Tuning a nanobody against a DUF86 protein

The target is a DUF86 domain-containing protein from Brachybacterium.

Target sequence: MTDDRPSLDELRSALDEIIAQVDYIRAHGGGAFCAPDVKSQVLQSAACHLIIQFQAVLEDLPAGFPATNADLPFVAVRGMRNRLAHGYGDVDSVLLWNTLDEDLPIFIAELKRRLG

Starting nanobody, numbered sequentially rather than by an antibody scheme: QVQLVESGGGSVQAGGSLRLSCAASGSTDEIATMGWFRQAPGKEREGVAALSRYYSKTYYADSVKGRFTVSLDNAKNTVYLQMNSLKPEDTALYYCAARFNWSSSGLDPSTYDYWGQGTQVTVSA

The two are predicted to dock like this:
Amino acid sequence: MTDDRPSLDELRSALDEIIAQVDYIRAHGGGAFCAPDVKSQVLQSAACHLIIQFQAVLEDLPAGFPATNADLPFVAVRGMRNRLAHGYGDVDSVLLWNTLDEDLPIFIAELKRRLG
Amino acid sequence: QVQLVESGGGSVQAGGSLRLSCAASGSTDEIATMGWFRQAPGKEREGVAALSRYYSKTYYADSVKGRFTVSLDNAKNTVYLQMNSLKPEDTALYYCAARFNWSSSGLDPSTYDYWGQGTQVTVSA
């Protein structure tokens, strides 16, 4: 019976699109990302959207994959998405930067490795 | 807001053992790493041991490897530090700390977001 979920190839493509945009933001550097100007505000908004998009991709993973890979930070990403989506106070720009500069690249690389 | 409460400190003779506990409460779902730091009088705060919930990673300072073990009870949001073969130089105020980000820098205190008040460990010769 055909499942409505995206194929593994579609999921990998979505991850590639996300990491490409993360890399673009990272290329500006943490100083520019956190600066008190309009450019940084645009970069930070894009970063928030990417985290929300990433959580949506995680929700489309094959059934059982998160449970068998519980050492990956599925819970942490969902928590951050919930804060961003609910308008919970300002997310610290340094925390947002560290998420994009280190946490997401590591998580995405490991996801791609485990998905094959 | 995360609150961290340490317990289990005390005085012990050299060669003895202590077990520290740190209970986390509040918005704990986003905590990625919990760790133990210590500060002796007149010295800088230093990393002792830390455990990430993710990537099956643990971190130990060279000075405690083989003597100290960090462990985590996810159901209770409690991290433990088992300290064996204690030495006078282990005397310090021990702090529990937690951070949101799951990066690879496990023992750098500047990367930790939440801190407890500390529990004293005193090891006499």
């Amino acid at each position: 019976m055909t499942d409505d979920r995206p194929s593994l190839d579609e999921l990998r493509s979505a991850l590639d699109e996300i990491i490409a945009q993360v890399d673009y933001i990272r290329a500006h550097g943490g100083g520019a990302f956190c600066a008190p100007d309009v450019k940084s505000q645009v970069l930070q908004s894009a970063a928030c959207h990417l985290i929300i998009q990433f959580q949506a991709v995680l929700e489309d993973l094959p059934a059982g994959f998160p449970a068998t890979n519980a050492d990956l930070p599925f819970v942490a990403v969902r928590g951050m998405r919930n804060r961003l989506a609910h308008g919970y106070g300002d997310v610290d720009s340094v925390l947002l930067w560290n998420t994009l500069d280190e946490d997401l690249p590591i998580f995405i690389a490991e996801l791609k490795r485990r998905l094959g | 807001q995360v609150q961290l409460v340490e317990s289990g400190g005390g005085s012990v003779q050299a060669g003895g053992s202590l077990r520290l506990s740190c209970a986390a409460s509040g918005s704990t779902d986003e905590i990625a790493t919990m760790g133990w730091f210590r500060q002796a009088p007149g010295k800088e705060r230093e990393g002792v041991a830390a455990l990430s919930r993710y990537y099956s990673k643990t971190y130990y300072a060279d000075s405690v490897k083989g003597r100290f073990t960090v462990s985590l009870d996810n159901a209770k949001n409690t991290v433990y530090l088992q300290m064996n073969s204690l030495k006078p130089e282990d005397t310090a105020l021990y702090y529990c700390a937690a951070r949101f980000n799951w990066s690879s820098s496990g023992l750098d205190p500047s990367t930790y977001d939440y801190w407890g008040q500390g529990t004293q460990v005193t090891v006499s010769a």

All structures and binding outcomes here are computer predictions, not laboratory measurements.

Problem: The binder's D113, in CDR3, has no lasting contact with the target. What comes of D to Q at position 113?

Solution: The change is computed to be strongly favorable, and this design becomes the template for the next step. Q113 only grazes target D92 and L95. Elsewhere, binder N101 gains a hydrogen bond to the backbone of target L95, binder S103 settles against target D103, and binder Y55 loses touch with target E110. Removing a negative charge near target D92 may ease repulsion and let the loop sit closer.

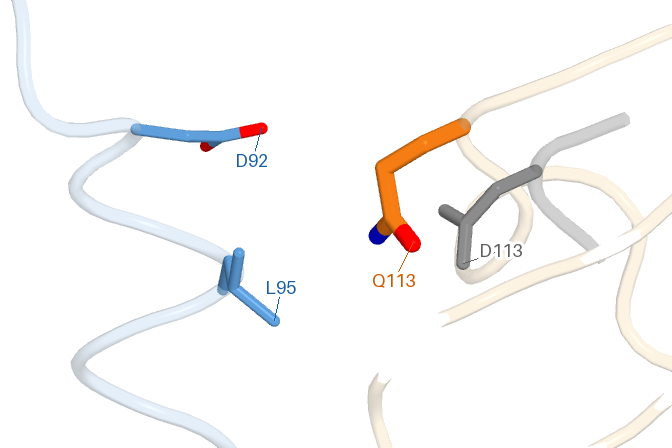
D to Q at position 113, with the old side chain in gray, the new one in orange, and target D92 and L95 in blue. Throughout, dashed lines are the polar contacts of just the one model drawn; the text follows the consensus of the predictions, so the two can differ.

Problem: In CDR2, binder Y54 lies against target L72, P73 and A76. How does Y to W at position 54 fare?

Solution: It is computed to be strongly unfavorable. The nanobody no longer has a reliable predicted placement. Tryptophan is still aromatic, but its double ring may be too broad for this spot.

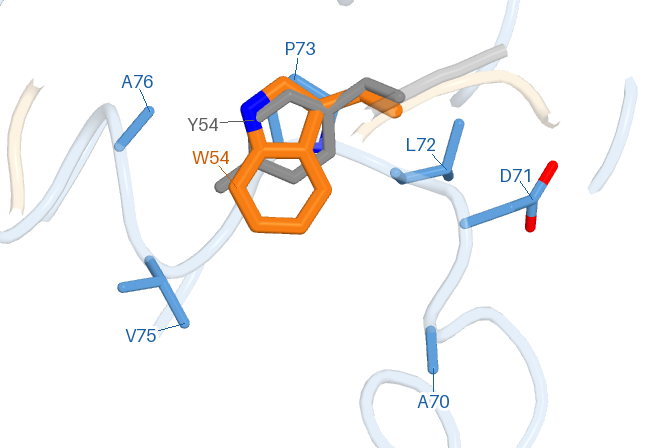
Y to W at position 54, with target L72, P73 and A76.

Problem: Binder E30, in CDR1, touches target G79 and forms a salt bridge with target R83. What happens with E to Y at position 30?

Solution: This step is computed to be unfavorable, so E30 stays. Tyrosine still meets target G79 but lacks the charge for a salt bridge, which is the likely cost. Hydrogen bonds from binder N101 to target L95 and from binder W102 to target D103 also disappear.

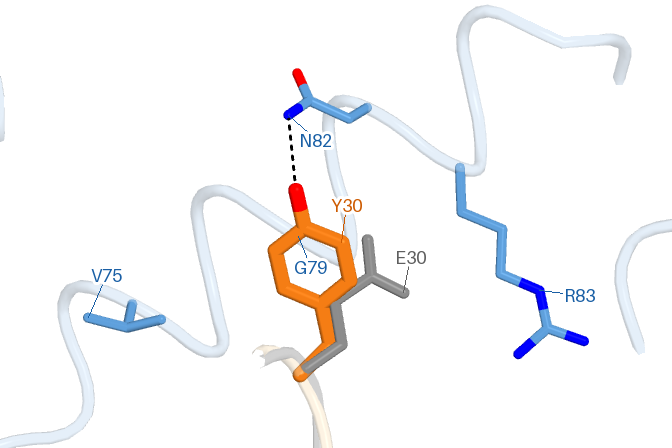
E to Y at position 30, near target G79 and R83.

Problem: Binder Y55 rests on target L72, P73 and I106, and shares a backbone-to-backbone hydrogen bond with target D71. What does Y to S at position 55 do?

Solution: Serine is computed to be highly unfavorable, and the bound arrangement becomes uncertain. Such a short, polar side chain probably cannot cover the hydrophobic patch beneath the ring.

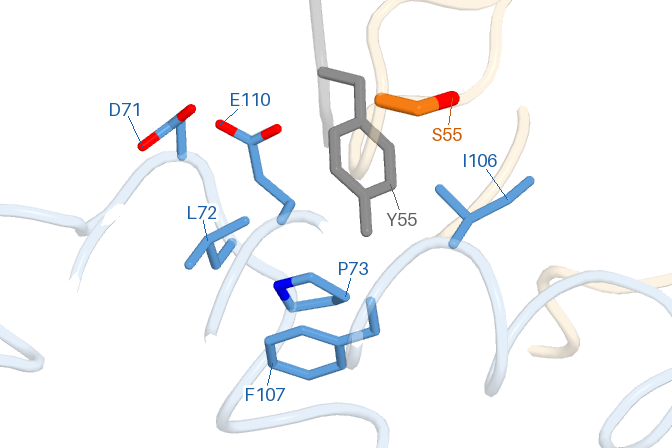
Y to S at position 55, with target D71, L72, P73 and I106.

Problem: The ring of binder Y54 covers target L72, P73 and A76. What about Y to S at position 54?

Solution: The template keeps its tyrosine, as the change is computed to be strongly unfavorable. No dependable complex emerges, plausibly because serine gives up most of the surface that met these nonpolar residues.

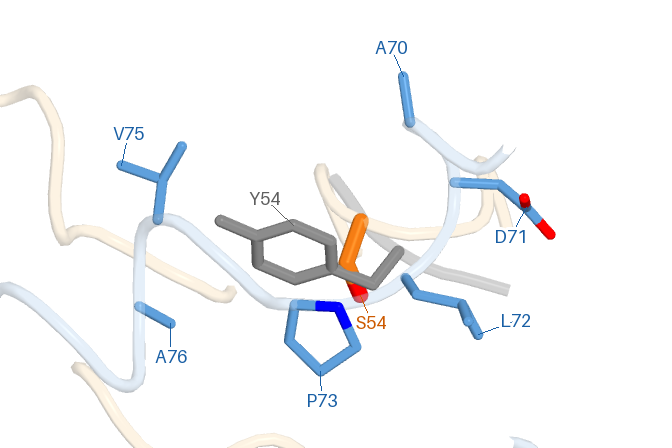
Y to S at position 54, overlaid on the template's pose beside target L72, P73 and A76.

Problem: Binder N101, in CDR3, hydrogen bonds to the target's T99, D103 and L95 backbone, and nestles against its N98 and D103. What follows from N to Y at position 101?

Solution: The result is computed to be very unfavorable, with the binder's position left unresolved. Asparagine's compact amide can both donate and accept hydrogen bonds, and a bulky ring is unlikely to reproduce that network in the same space.

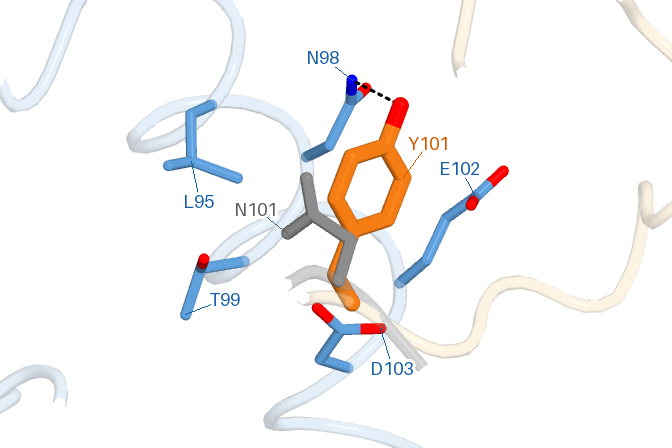
N to Y at position 101, among target L95, N98, T99 and D103.

Problem: Binder D29, in CDR1, just brushes target V75. Does D to N at position 29 matter?

Solution: The change is computed to be about neutral and is not carried forward. N29 makes the same glancing contact, which suggests that the charge here contributes little.

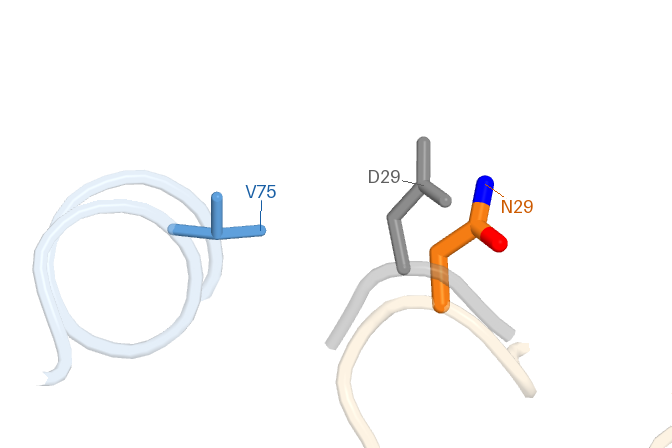
D to N at position 29, next to target V75.

Problem: Binder F100, in CDR3, leans on target R83 and L95. What is the effect of F to Y at position 100?

Solution: Tyrosine is computed to be favorable and joins the template. It keeps both contacts, while the backbone of binder S104 gains a hydrogen bond to target E102. The added hydroxyl has no evident bonding partner, so the contacts do not fully explain the gain, though a small shift of the loop is possible.

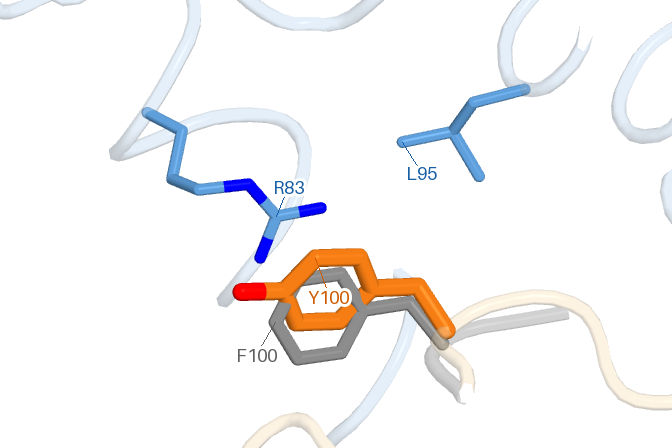
F to Y at position 100, with target R83 and L95.

Problem: Binder Y100 now sits against target R83 and L95. How does Y to R at position 100 compare?

Solution: Arginine is computed to be strongly unfavorable. The prediction cannot settle on a binding mode, perhaps because the change removes the ring and brings a positive charge close to target R83.

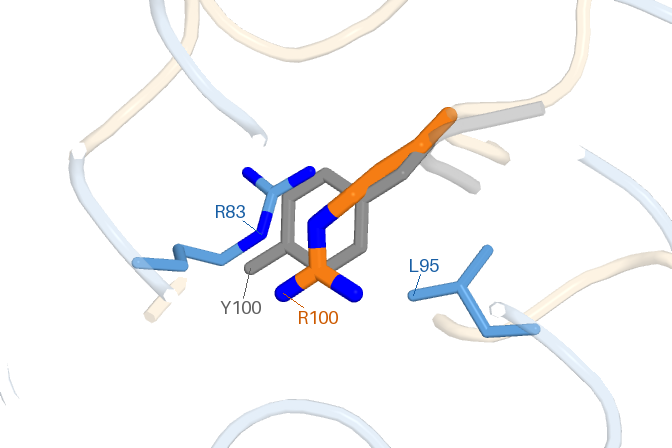
Y to R at position 100, with target R83 and L95.

Problem: Binder D29 has only its faint contact with target V75. What happens with D to W at position 29?

Solution: This change is computed to be highly unfavorable, and no trustworthy placement remains. Since the similarly sized asparagine is tolerated, bulk may be the trouble, although so light a contact does not account for so large an effect.

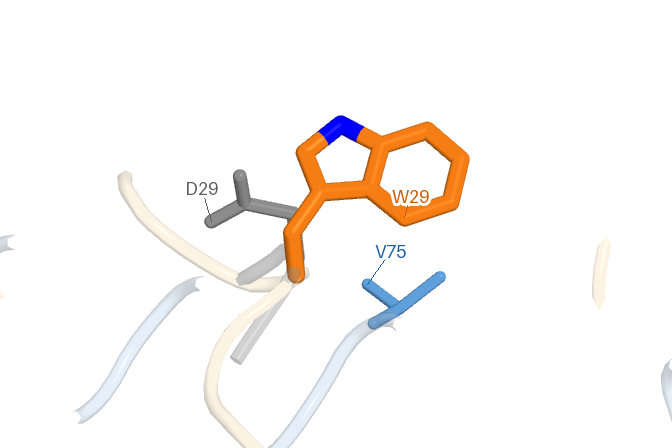
D to W at position 29, overlaid on the template's pose near target V75.

Problem: Binder Y55 contacts target L72, P73 and I106. Where does Y to D at position 55 lead?

Solution: Aspartate is computed to be very unfavorable, leaving the complex poorly defined. A short, charged group is probably a poor partner for these nonpolar residues, and nearby target D71 may repel it.

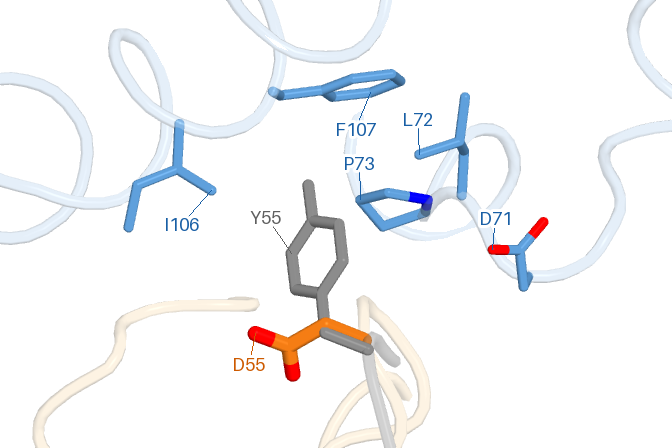
Y to D at position 55, with target D71, L72, P73 and I106.

Problem: Binder Y54 still meets target L72, P73 and A76. How does Y to E at position 54 turn out?

Solution: The step is computed to be strongly unfavorable and yields no convincing docked structure. Glutamate would likely have to shed water to lie here, with no positive charge among those residues to compensate.

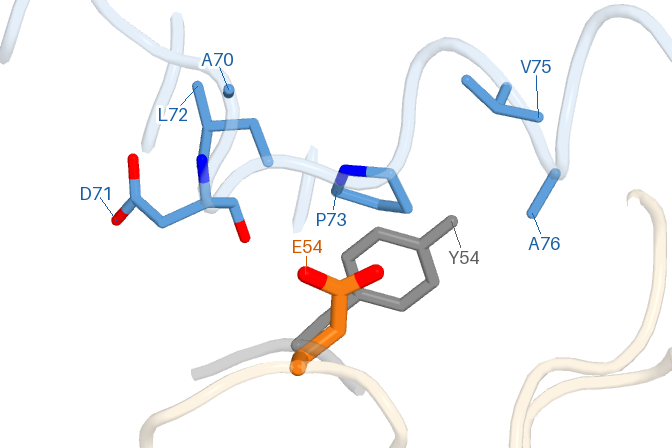
Y to E at position 54, overlaid on the template's pose beside target L72, P73 and A76.

Problem: Methionine is flexible and nonpolar. What does Y to M at position 54 do where the binder's ring touches target L72, P73 and A76?

Solution: It too is computed to be strongly unfavorable, so Y54 remains. Again the binder cannot be placed with confidence. Given the results for tryptophan, serine and glutamate, the site seems to need tyrosine's particular shape, beyond hydrophobicity alone.

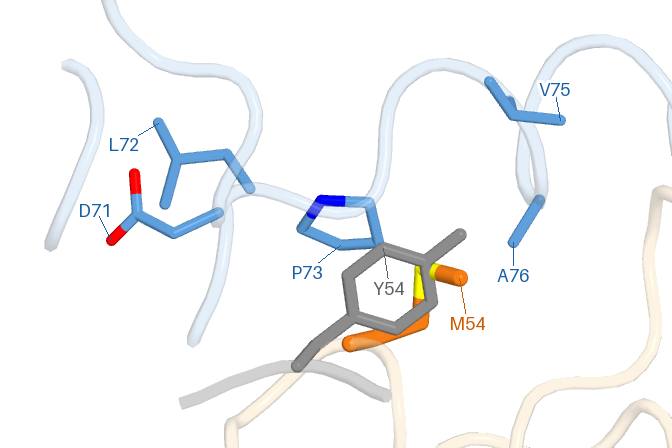
Y to M at position 54, overlaid on the template's pose beside target L72, P73 and A76.

Problem: Binder S105, in CDR3, skims target E102. What comes of S to G at position 105?

Solution: Glycine is computed to be unfavorable, and the template keeps serine. G105 has no persistent contact with the target. Its extra backbone freedom may loosen the neighboring stretch of CDR3, which supplies many of the interface's hydrogen bonds.

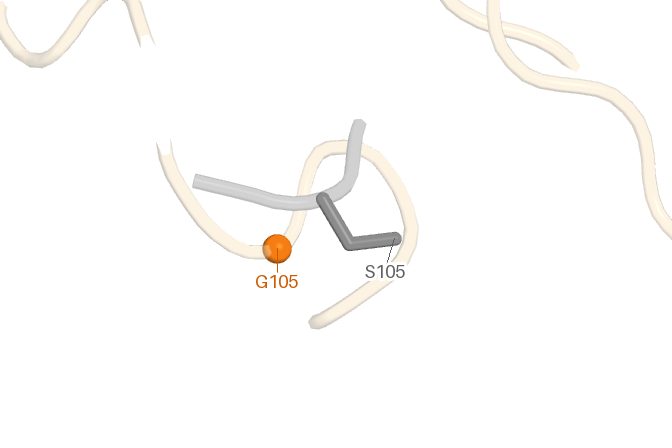
S to G at position 105, with no target residue close enough to be drawn.

Problem: Binder Y55 lies across target L72, P73 and I106. What happens when Y to F at position 55 removes its hydroxyl?

Solution: The change is computed to be favorable and enters the template. F55 keeps those contacts and adds target F107 and E110. Binder W102 also reaches target F107 and gains a hydrogen bond to the backbone of target D103. Meanwhile, binder Y54 trades target A76 for D71, and binder S104 loses a hydrogen bond to target E102 but keeps the one from its backbone. A plain ring probably settles better into this largely hydrophobic patch.

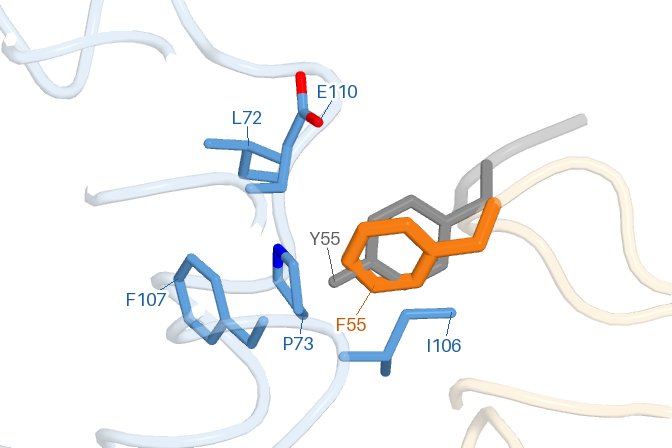
Y to F at position 55, with target L72, P73, I106, F107 and E110.

Problem: Binder Y100 spans target R83 and L95. How does Y to L at position 100 fare?

Solution: Leucine is computed to be strongly unfavorable and is set aside. It still touches target L95 but loses R83. A flat aromatic ring can lie along an arginine side chain, which the shorter, branched leucine apparently cannot manage here.

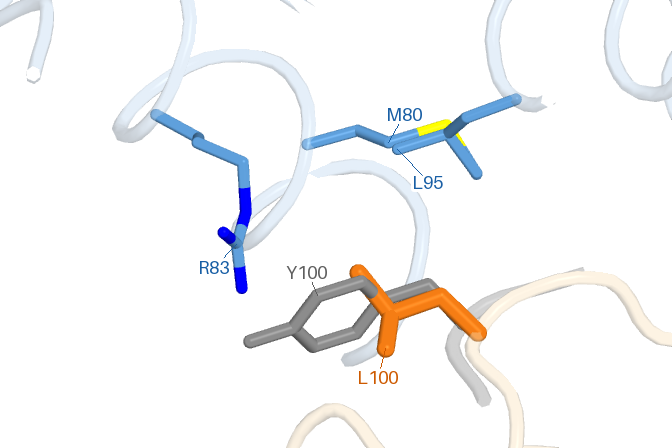
Y to L at position 100, with target M80, R83 and L95.

The best design overall carries D to Q at position 113, F to Y at position 100 and Y to F at position 55. Together these changes are computed to be strongly favorable relative to the start, and the interface is predicted with confidence.

Final sequence: QVQLVESGGGSVQAGGSLRLSCAASGSTDEIATMGWFRQAPGKEREGVAALSRYFSKTYYADSVKGRFTVSLDNAKNTVYLQMNSLKPEDTALYYCAARYNWSSSGLDPSTYQYWGQGTQVTVSA

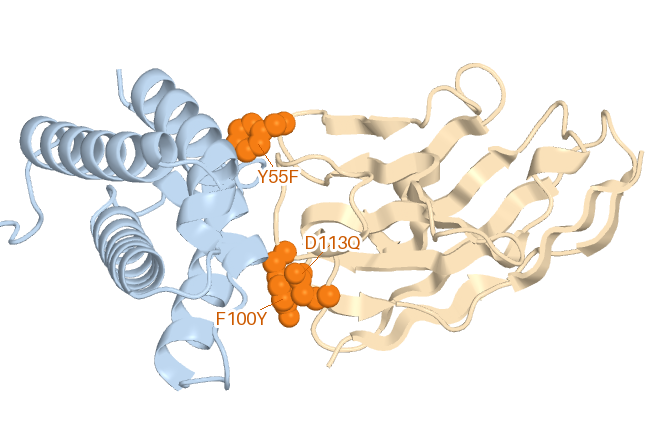
The whole final complex, with the target in pale blue, the binder in pale orange and the side chains that differ from the start as orange spheres.

Against this target, the predictions favor closely fitted aromatic rings: tyrosine at binder position 54 beside target L72 and P73, phenylalanine at 55 reaching target I106 and F107, and tyrosine at 100 across target R83 and L95. They also favor a compact hydrogen-bonding asparagine at binder position 101, facing target T99 and D103, and glutamate at 30 to pair with target R83. Binder W102, S103 and S104 add packing and hydrogen bonds around target E102 and D103, though no step tests alternatives to them.

At the edge of the interface, the predictions prefer neutral glutamine to aspartate at binder position 113, near target D92. The binder changes they argue against are losing the ring at 54, 55 or 100, adding bulk at 29, 54 or 101, giving up the salt bridge at 30, and placing glycine at 105.